User: A tryptophan near the C-terminus stands out in the site on this target, an archaeal RNA-binding protein. I have a 91-residue minibinder to go with it.

Target: MSDIRVRRRRRLREKEVRALAEELETTLGVEPIGPGMPVDRAESTDFDILFINNVAEGLVYKDKIFLTVRGLLRCRPEKAAVTVDMGAVPFVTKGADVMGPGIVDADPDIQPGDMVWVKDIKNGVPLAVGEALIPGLQMRERSPGKAIKSIHHVTDKLWKLDEE

Starting binder: SSKELEKEVDEFIKLAKATLKIVGQAIKDEREDEDEDEDKKNEKKKERFRFVSDKIQVEIVIKYKADDDEKAEEIFTKLLKKFRKEVKKLQ

Predicted complex (target, then binder):
Amino acid sequence: MSDIRVRRRRRLREKEVRALAEELETTLGVEPIGPGMPVDRAESTDFDILFINNVAEGLVYKDKIFLTVRGLLRCRPEKAAVTVDMGAVPFVTKGADVMGPGIVDADPDIQPGDMVWVKDIKNGVPLAVGEALIPGLQMRERSPGKAIKSIHHVTDKLWKLDEE
Amino acid sequence: SSKELEKEVDEFIKLAKATLKIVGQAIKDEREDEDEDEDKKNEKKKERFRFVSDKIQVEIVIKYKADDDEKAEEIFTKLLKKFRKEVKKLQ
Repeated sequence: MSDIRVRRRRRLREKEVRALAEELETTLGVEPIGPGMPVDRAESTDFDILFINNVAEGLVYKDKIFLTVRGLLRCRPEKAAVTVDMGAVPFVTKGADVMGPGIVDADPDIQPGDMVWVKDIKNGVPLAVGEALIPGLQMRERSPGKAIKSIHHVTDKLWKLDEE
Repeated sequence: SSKELEKEVDEFIKLAKATLKIVGQAIKDEREDEDEDEDKKNEKKKERFRFVSDKIQVEIVIKYKADDDEKAEEIFTKLLKKFRKEVKKLQ
């Protein structure tokens, strides 16, 4: 098995960092990049990786900036969240797409194509990051079918990148 | 403020404990889905939890053998309880 391939890691300039921070605040309502924190951007197969203070805490997927599960653990945002029941947790932690019947609650402002994150109902643990396939209001109806395409989850190759 | 720090620490501790439990179960599930030999039982794992506030920054890194994940979880939980206790003393 191969590890995630990280290429062309470079330090971002102050202007680039400010643009990323602004988008993260708009999307998630948090300020994950503090004053003077170094931010690197690197390429991988499916998304770019943002190293915030040398930890893989951000990603860029289809030109949309978001946090990784590690970033979500540190920043604990309230926006763009989707809550799943505990029965769904083992599937989400294996990288499965989130099906509507497993959803307990969702941010009503979510639109299809948005980056979203998935947490458990018991303790709010960030489990995964994905792309919404239906609106958040429809997720709250528990509509049959796929609701979220999984992009990144706990224990995947991106999560394990920090284990070295 | 002191109360804000205690709240942030409590939220961090709750989340860190729950996360380690979920990650540990996910690793266990992967092992049950595959044939395992002695080398995989000795595989080393590392988990990192970072707490950052205006007053303090704490990083906890746990390195353990995959076969010792339950012991690592127990030790981590005790460490977090002691951390919370010490933060309360500073108030």

How do they meet?

Advisor: The structures and binding verdicts here all come from computation, with no experiment behind them. That tryptophan, target W159, touches binder V23. The binder's first helix also lies across target L73, V125 and L127, while its first strand runs beside the acidic tail, D162 to E164. Each binder mutant is compared with the reference, the best design so far.

User: What does E47I+R48K do?

Advisor: Predicted affinity rises, and this mutant becomes the reference. Binder E47 sits near the like charge of target E163, whereas I47 makes no steady contact. K48 trades the arginine's salt bridge with target D162 for one with E163, and its backbone hydrogen-bonds to target R70. Binder I22 also gains contact with target V89. Relieved repulsion may contribute, but the mutations' effects cannot be separated.

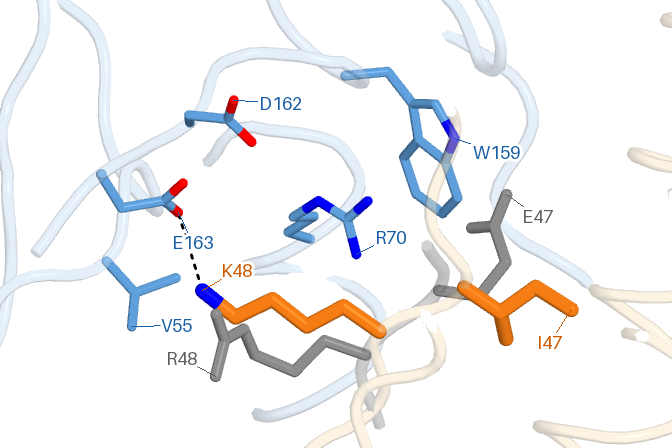
E47I and R48K near target R70, D162 and E163, with old side chains gray, new ones orange and target residues blue. Only one of the repeated predictions is pictured each time, with dashes for its possible hydrogen bonds; the text follows the consensus of the predictions, so the two can differ.

User: And F12L+L15S?

Advisor: Predicted binding is far weaker, with no reliable pose to inspect. In the reference's first helix, F12 only grazes target R76, but L15 nestles against target L73, R76 and V125. A small, polar serine probably cannot cover that patch, though F12L may share the blame.

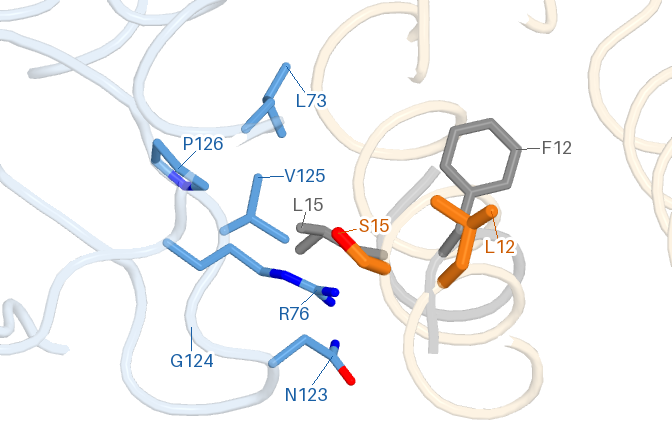
F12L and L15S with target L73, R76 and V125.

User: How about V23Q+D33I?

Advisor: The pair is expected to hurt. Binder V23 rests on target V154 and W159; glutamine contacts T155 and W159 instead, hydrogen-bonding to the tryptophan. Farther along the helix, isoleucine gives up D33's salt bridge to target K94. The new hydrogen bond apparently does not repay the lost nonpolar fit, the lost charge pair, or both.

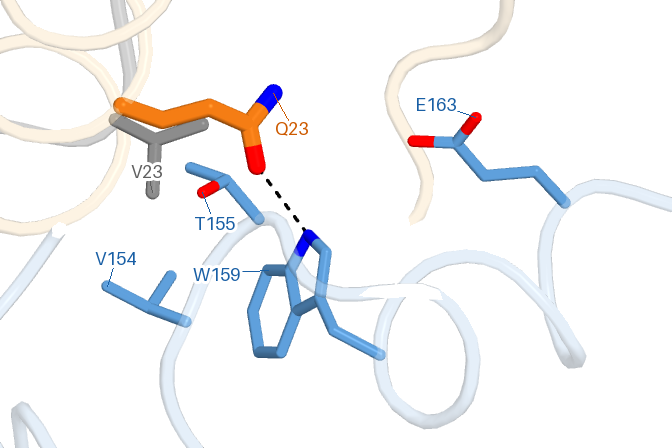
V23Q beside target V154, T155 and W159.

User: What happens with L15A+Q57M?

Advisor: Predicted affinity falls sharply. Alanine only brushes target L73, losing the leucine's hold on R76 and V125, and binder I22 leaves target V89. Position 57, on the binder's second strand, has no steady contact either way. Both mutants that shrink L15 fare very poorly, suggesting that its bulk matters, although neither changes it alone.

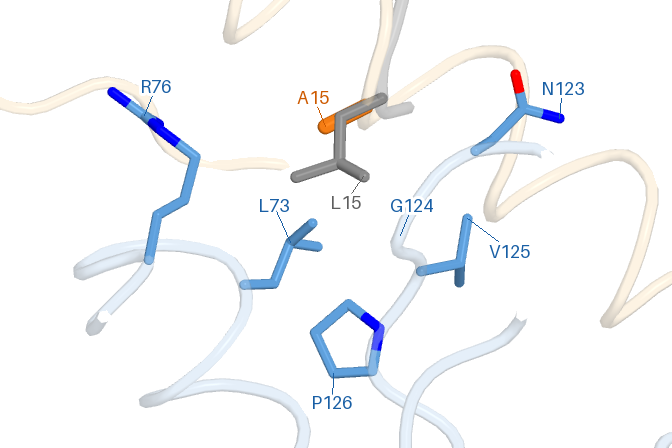
L15A facing target L73, R76 and V125.

User: What about K14D?

Advisor: It is predicted to be harmful. The first-helix lysine just reaches target N123, and aspartate has no steady partner. On the binder's strand, K46 and R50 gain contacts with target D162 and R74, while K48 loses its hydrogen bond to target R70. These scattered changes offer no clear cause.

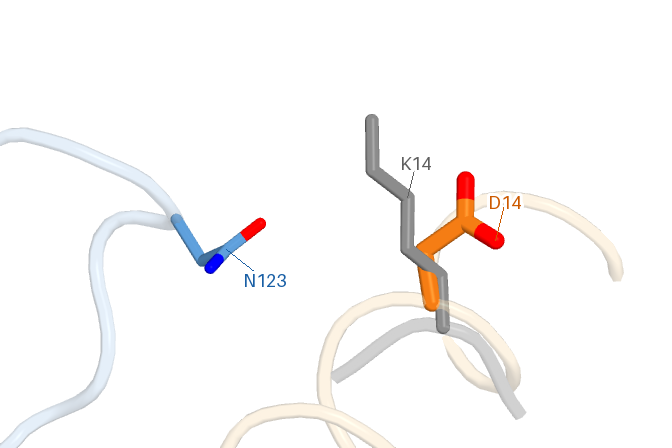
K14D near target N123.

User: How does E11D+K46R fare?

Advisor: The predicted effect is negative. Aspartate, shorter than glutamate, drops binder E11's salt bridge to target R76. Binder K46 pairs with target D162 and E163 and hydrogen-bonds to the L161 backbone; arginine instead bonds to the backbone from D162 to E164, without the salt bridges. Binder I22 also loses target V89. Lost charge pairing at either position could be responsible.

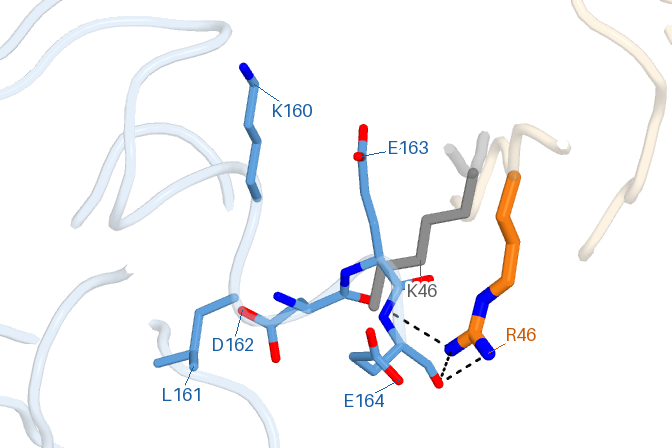
K46R alongside target L161 through E164.

User: And A18S+K46R?

Advisor: Predicted binding is weaker. On the first helix, serine keeps alanine's contact with target N123 and adds a hydrogen bond. R46 now hardly reaches target D162, and binder I22 again loses target V89. Arginine fails to reproduce lysine's salt bridges in both mutants, which makes it a suspect, but it is never tested alone.

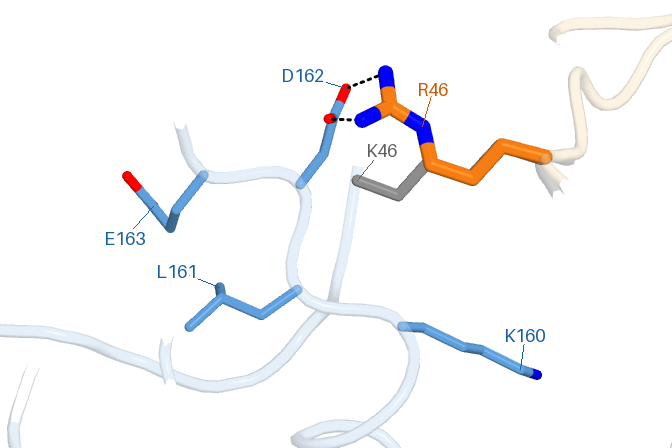
K46R with target L161, D162 and E163.

User: What does D29N do?

Advisor: It is expected to hurt badly. Binder D29, on the first helix, only skims target K94; asparagine skims P90 and K94, and binder I22 loses target V89. Removing a negative charge near a lysine may weaken attraction, but such light contacts hardly explain so large a drop.

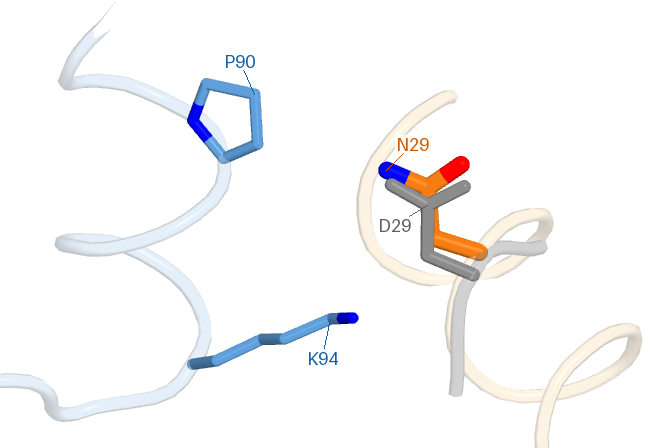
D29N near target P90 and K94.

User: What about K45I?

Advisor: Predicted binding is stronger, so K45I joins E47I+R48K in the reference. The lysine, on the first strand, has no steady partner, and isoleucine merely grazes target E163. More changes elsewhere: binder A26 and I27 settle against target T155, and D29 against target K94. Meanwhile, binder E11, I22 and V23 lose target R76, V89 and V154, respectively. The benefit seems to come indirectly, from how the helix sits.

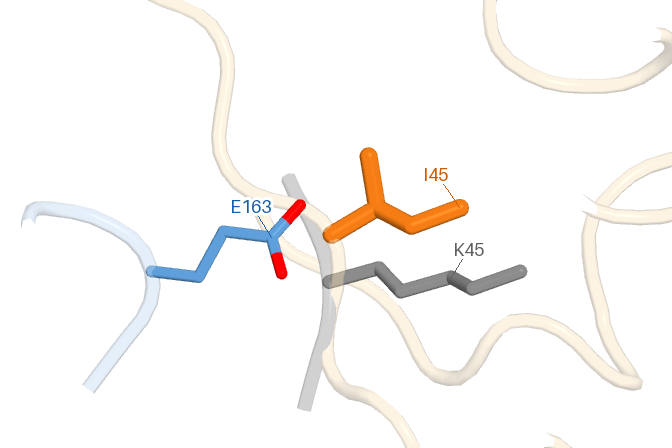
K45I near target E163, with the old binder laid onto the new pose.

User: How does I22Q compare?

Advisor: Predicted affinity falls. Glutamine still lies against target V125 and L127, as the isoleucine does, but binder D29 slips off target K94. A polar amide is probably a poor match for those greasy side chains, even when it reaches them.

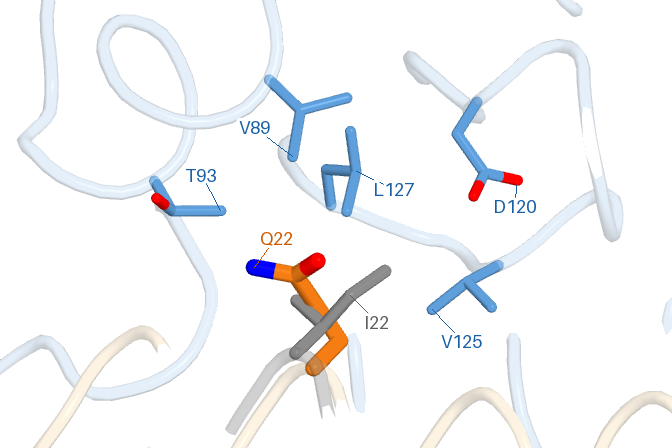
I22Q facing target V125 and L127.

User: And Q25E?

Advisor: This mutation is predicted to be harmful. Neither side chain at this first-helix position contacts the target steadily, and binder K63 even gains a salt bridge with target E164. The contacts leave the result unexplained.

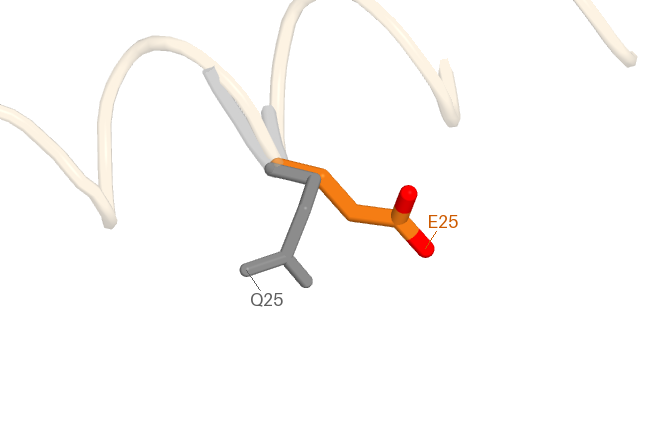
Q25E, with no target residue close enough to draw.

User: What happens with I22N?

Advisor: The predicted effect is strongly negative. Asparagine keeps target V125 but loses L127. It is polar like glutamine and also shorter, so the larger penalty suggests that this position needs reach as well as nonpolar character.

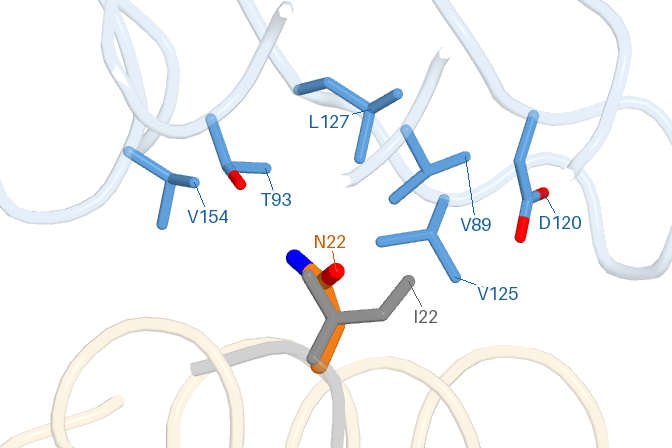
I22N with target V125, L127 and their neighbors.

User: How about D29N+F49N?

Advisor: Together they are expected to hurt. D29 rests on target K94 in the current reference, whereas asparagine only brushes P90 and K94. Position 49, on the first strand, has no steady contact before or after. Binder I47 loses target W159, and binder K46 takes over from E43 against target E163. The result fits a preference for charge at 29, though F49N may contribute.

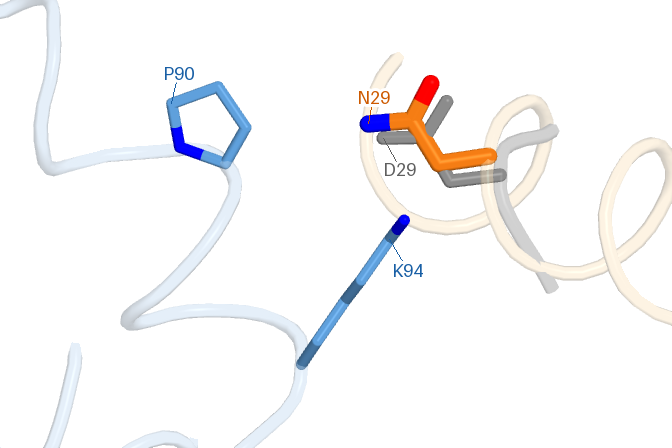
D29N beside target P90 and K94.

User: What does A26S do?

Advisor: Predicted binding is weaker. Serine preserves alanine's contact between the first helix and target T155, and adds a hydrogen bond to it. That bond may not offset the cost of taking a hydroxyl out of water, or serine's lower preference for helices.

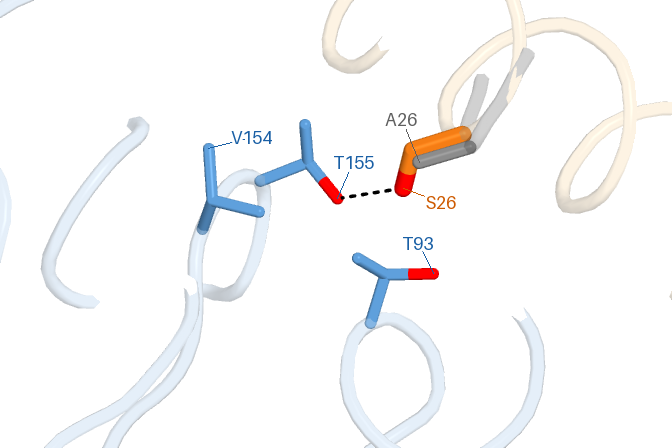
A26S near target T93, V154 and T155.

User: And K14D+I75E?

Advisor: The pair is predicted to be harmless but no real improvement, so the reference stays. Aspartate loses the lysine's faint contacts with target K122 and N123, and position 75, on the third helix, has no steady partner either way. The pose shifts: binder A26 moves from target T155 to T93, V23 regains target V154, and D29 leaves target K94. K14D alone is unfavorable in the earlier reference, so its cost may depend on I75E or K45I.

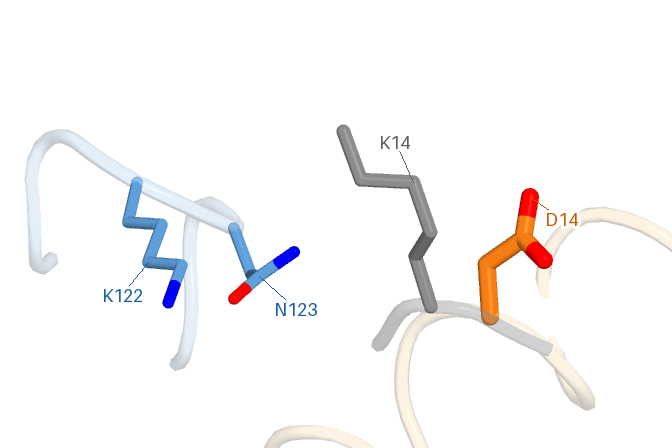
K14D near target K122 and N123.

User: Which design comes out best?

Advisor: It is the one carrying K45I+E47I+R48K, with far stronger predicted binding than the start and a confidently modelled interface.

Final binder: SSKELEKEVDEFIKLAKATLKIVGQAIKDEREDEDEDEDKKNEKIKIKFRFVSDKIQVEIVIKYKADDDEKAEEIFTKLLKKFRKEVKKLQ

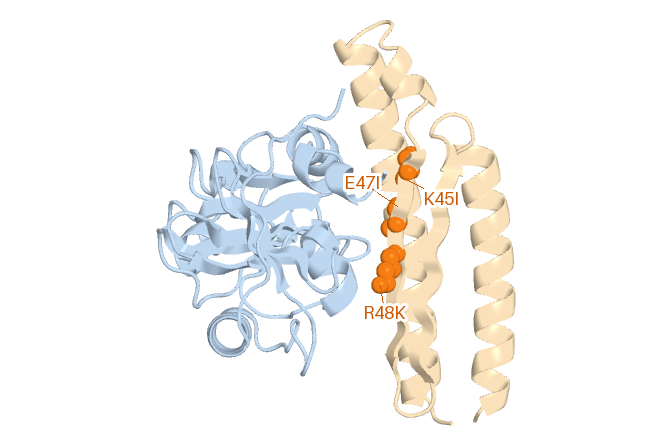
The final complex, with the target pale blue, the binder pale orange and side chains that differ from the start as orange spheres.

User: What does this target want from a binder?

Advisor: The predictions favor a helix with a nonpolar face: bulky L15 against target R76 and V125, I22 across target V125 and L127, V23 on target W159, and small A26 against target T155. Binder A18, T19 and I27 extend that face. Acidic residues follow, with D29 and D33 by target K94 and E30 pairing with target K160.

On the strand, the predictions favor isoleucine at 45 and the combination of I47, which ends up against target W159, with K48. Lysine appears preferable to arginine at 46.

They argue against polar residues at 22, neutralizing D29, an acid at 25 and, with less certainty, shrinking L15. Every mutant that gains a hydrogen bond through a polar swap at 18, 23 or 26 has weaker predicted binding, so such a bond alone is a poor reason to give up nonpolar contact.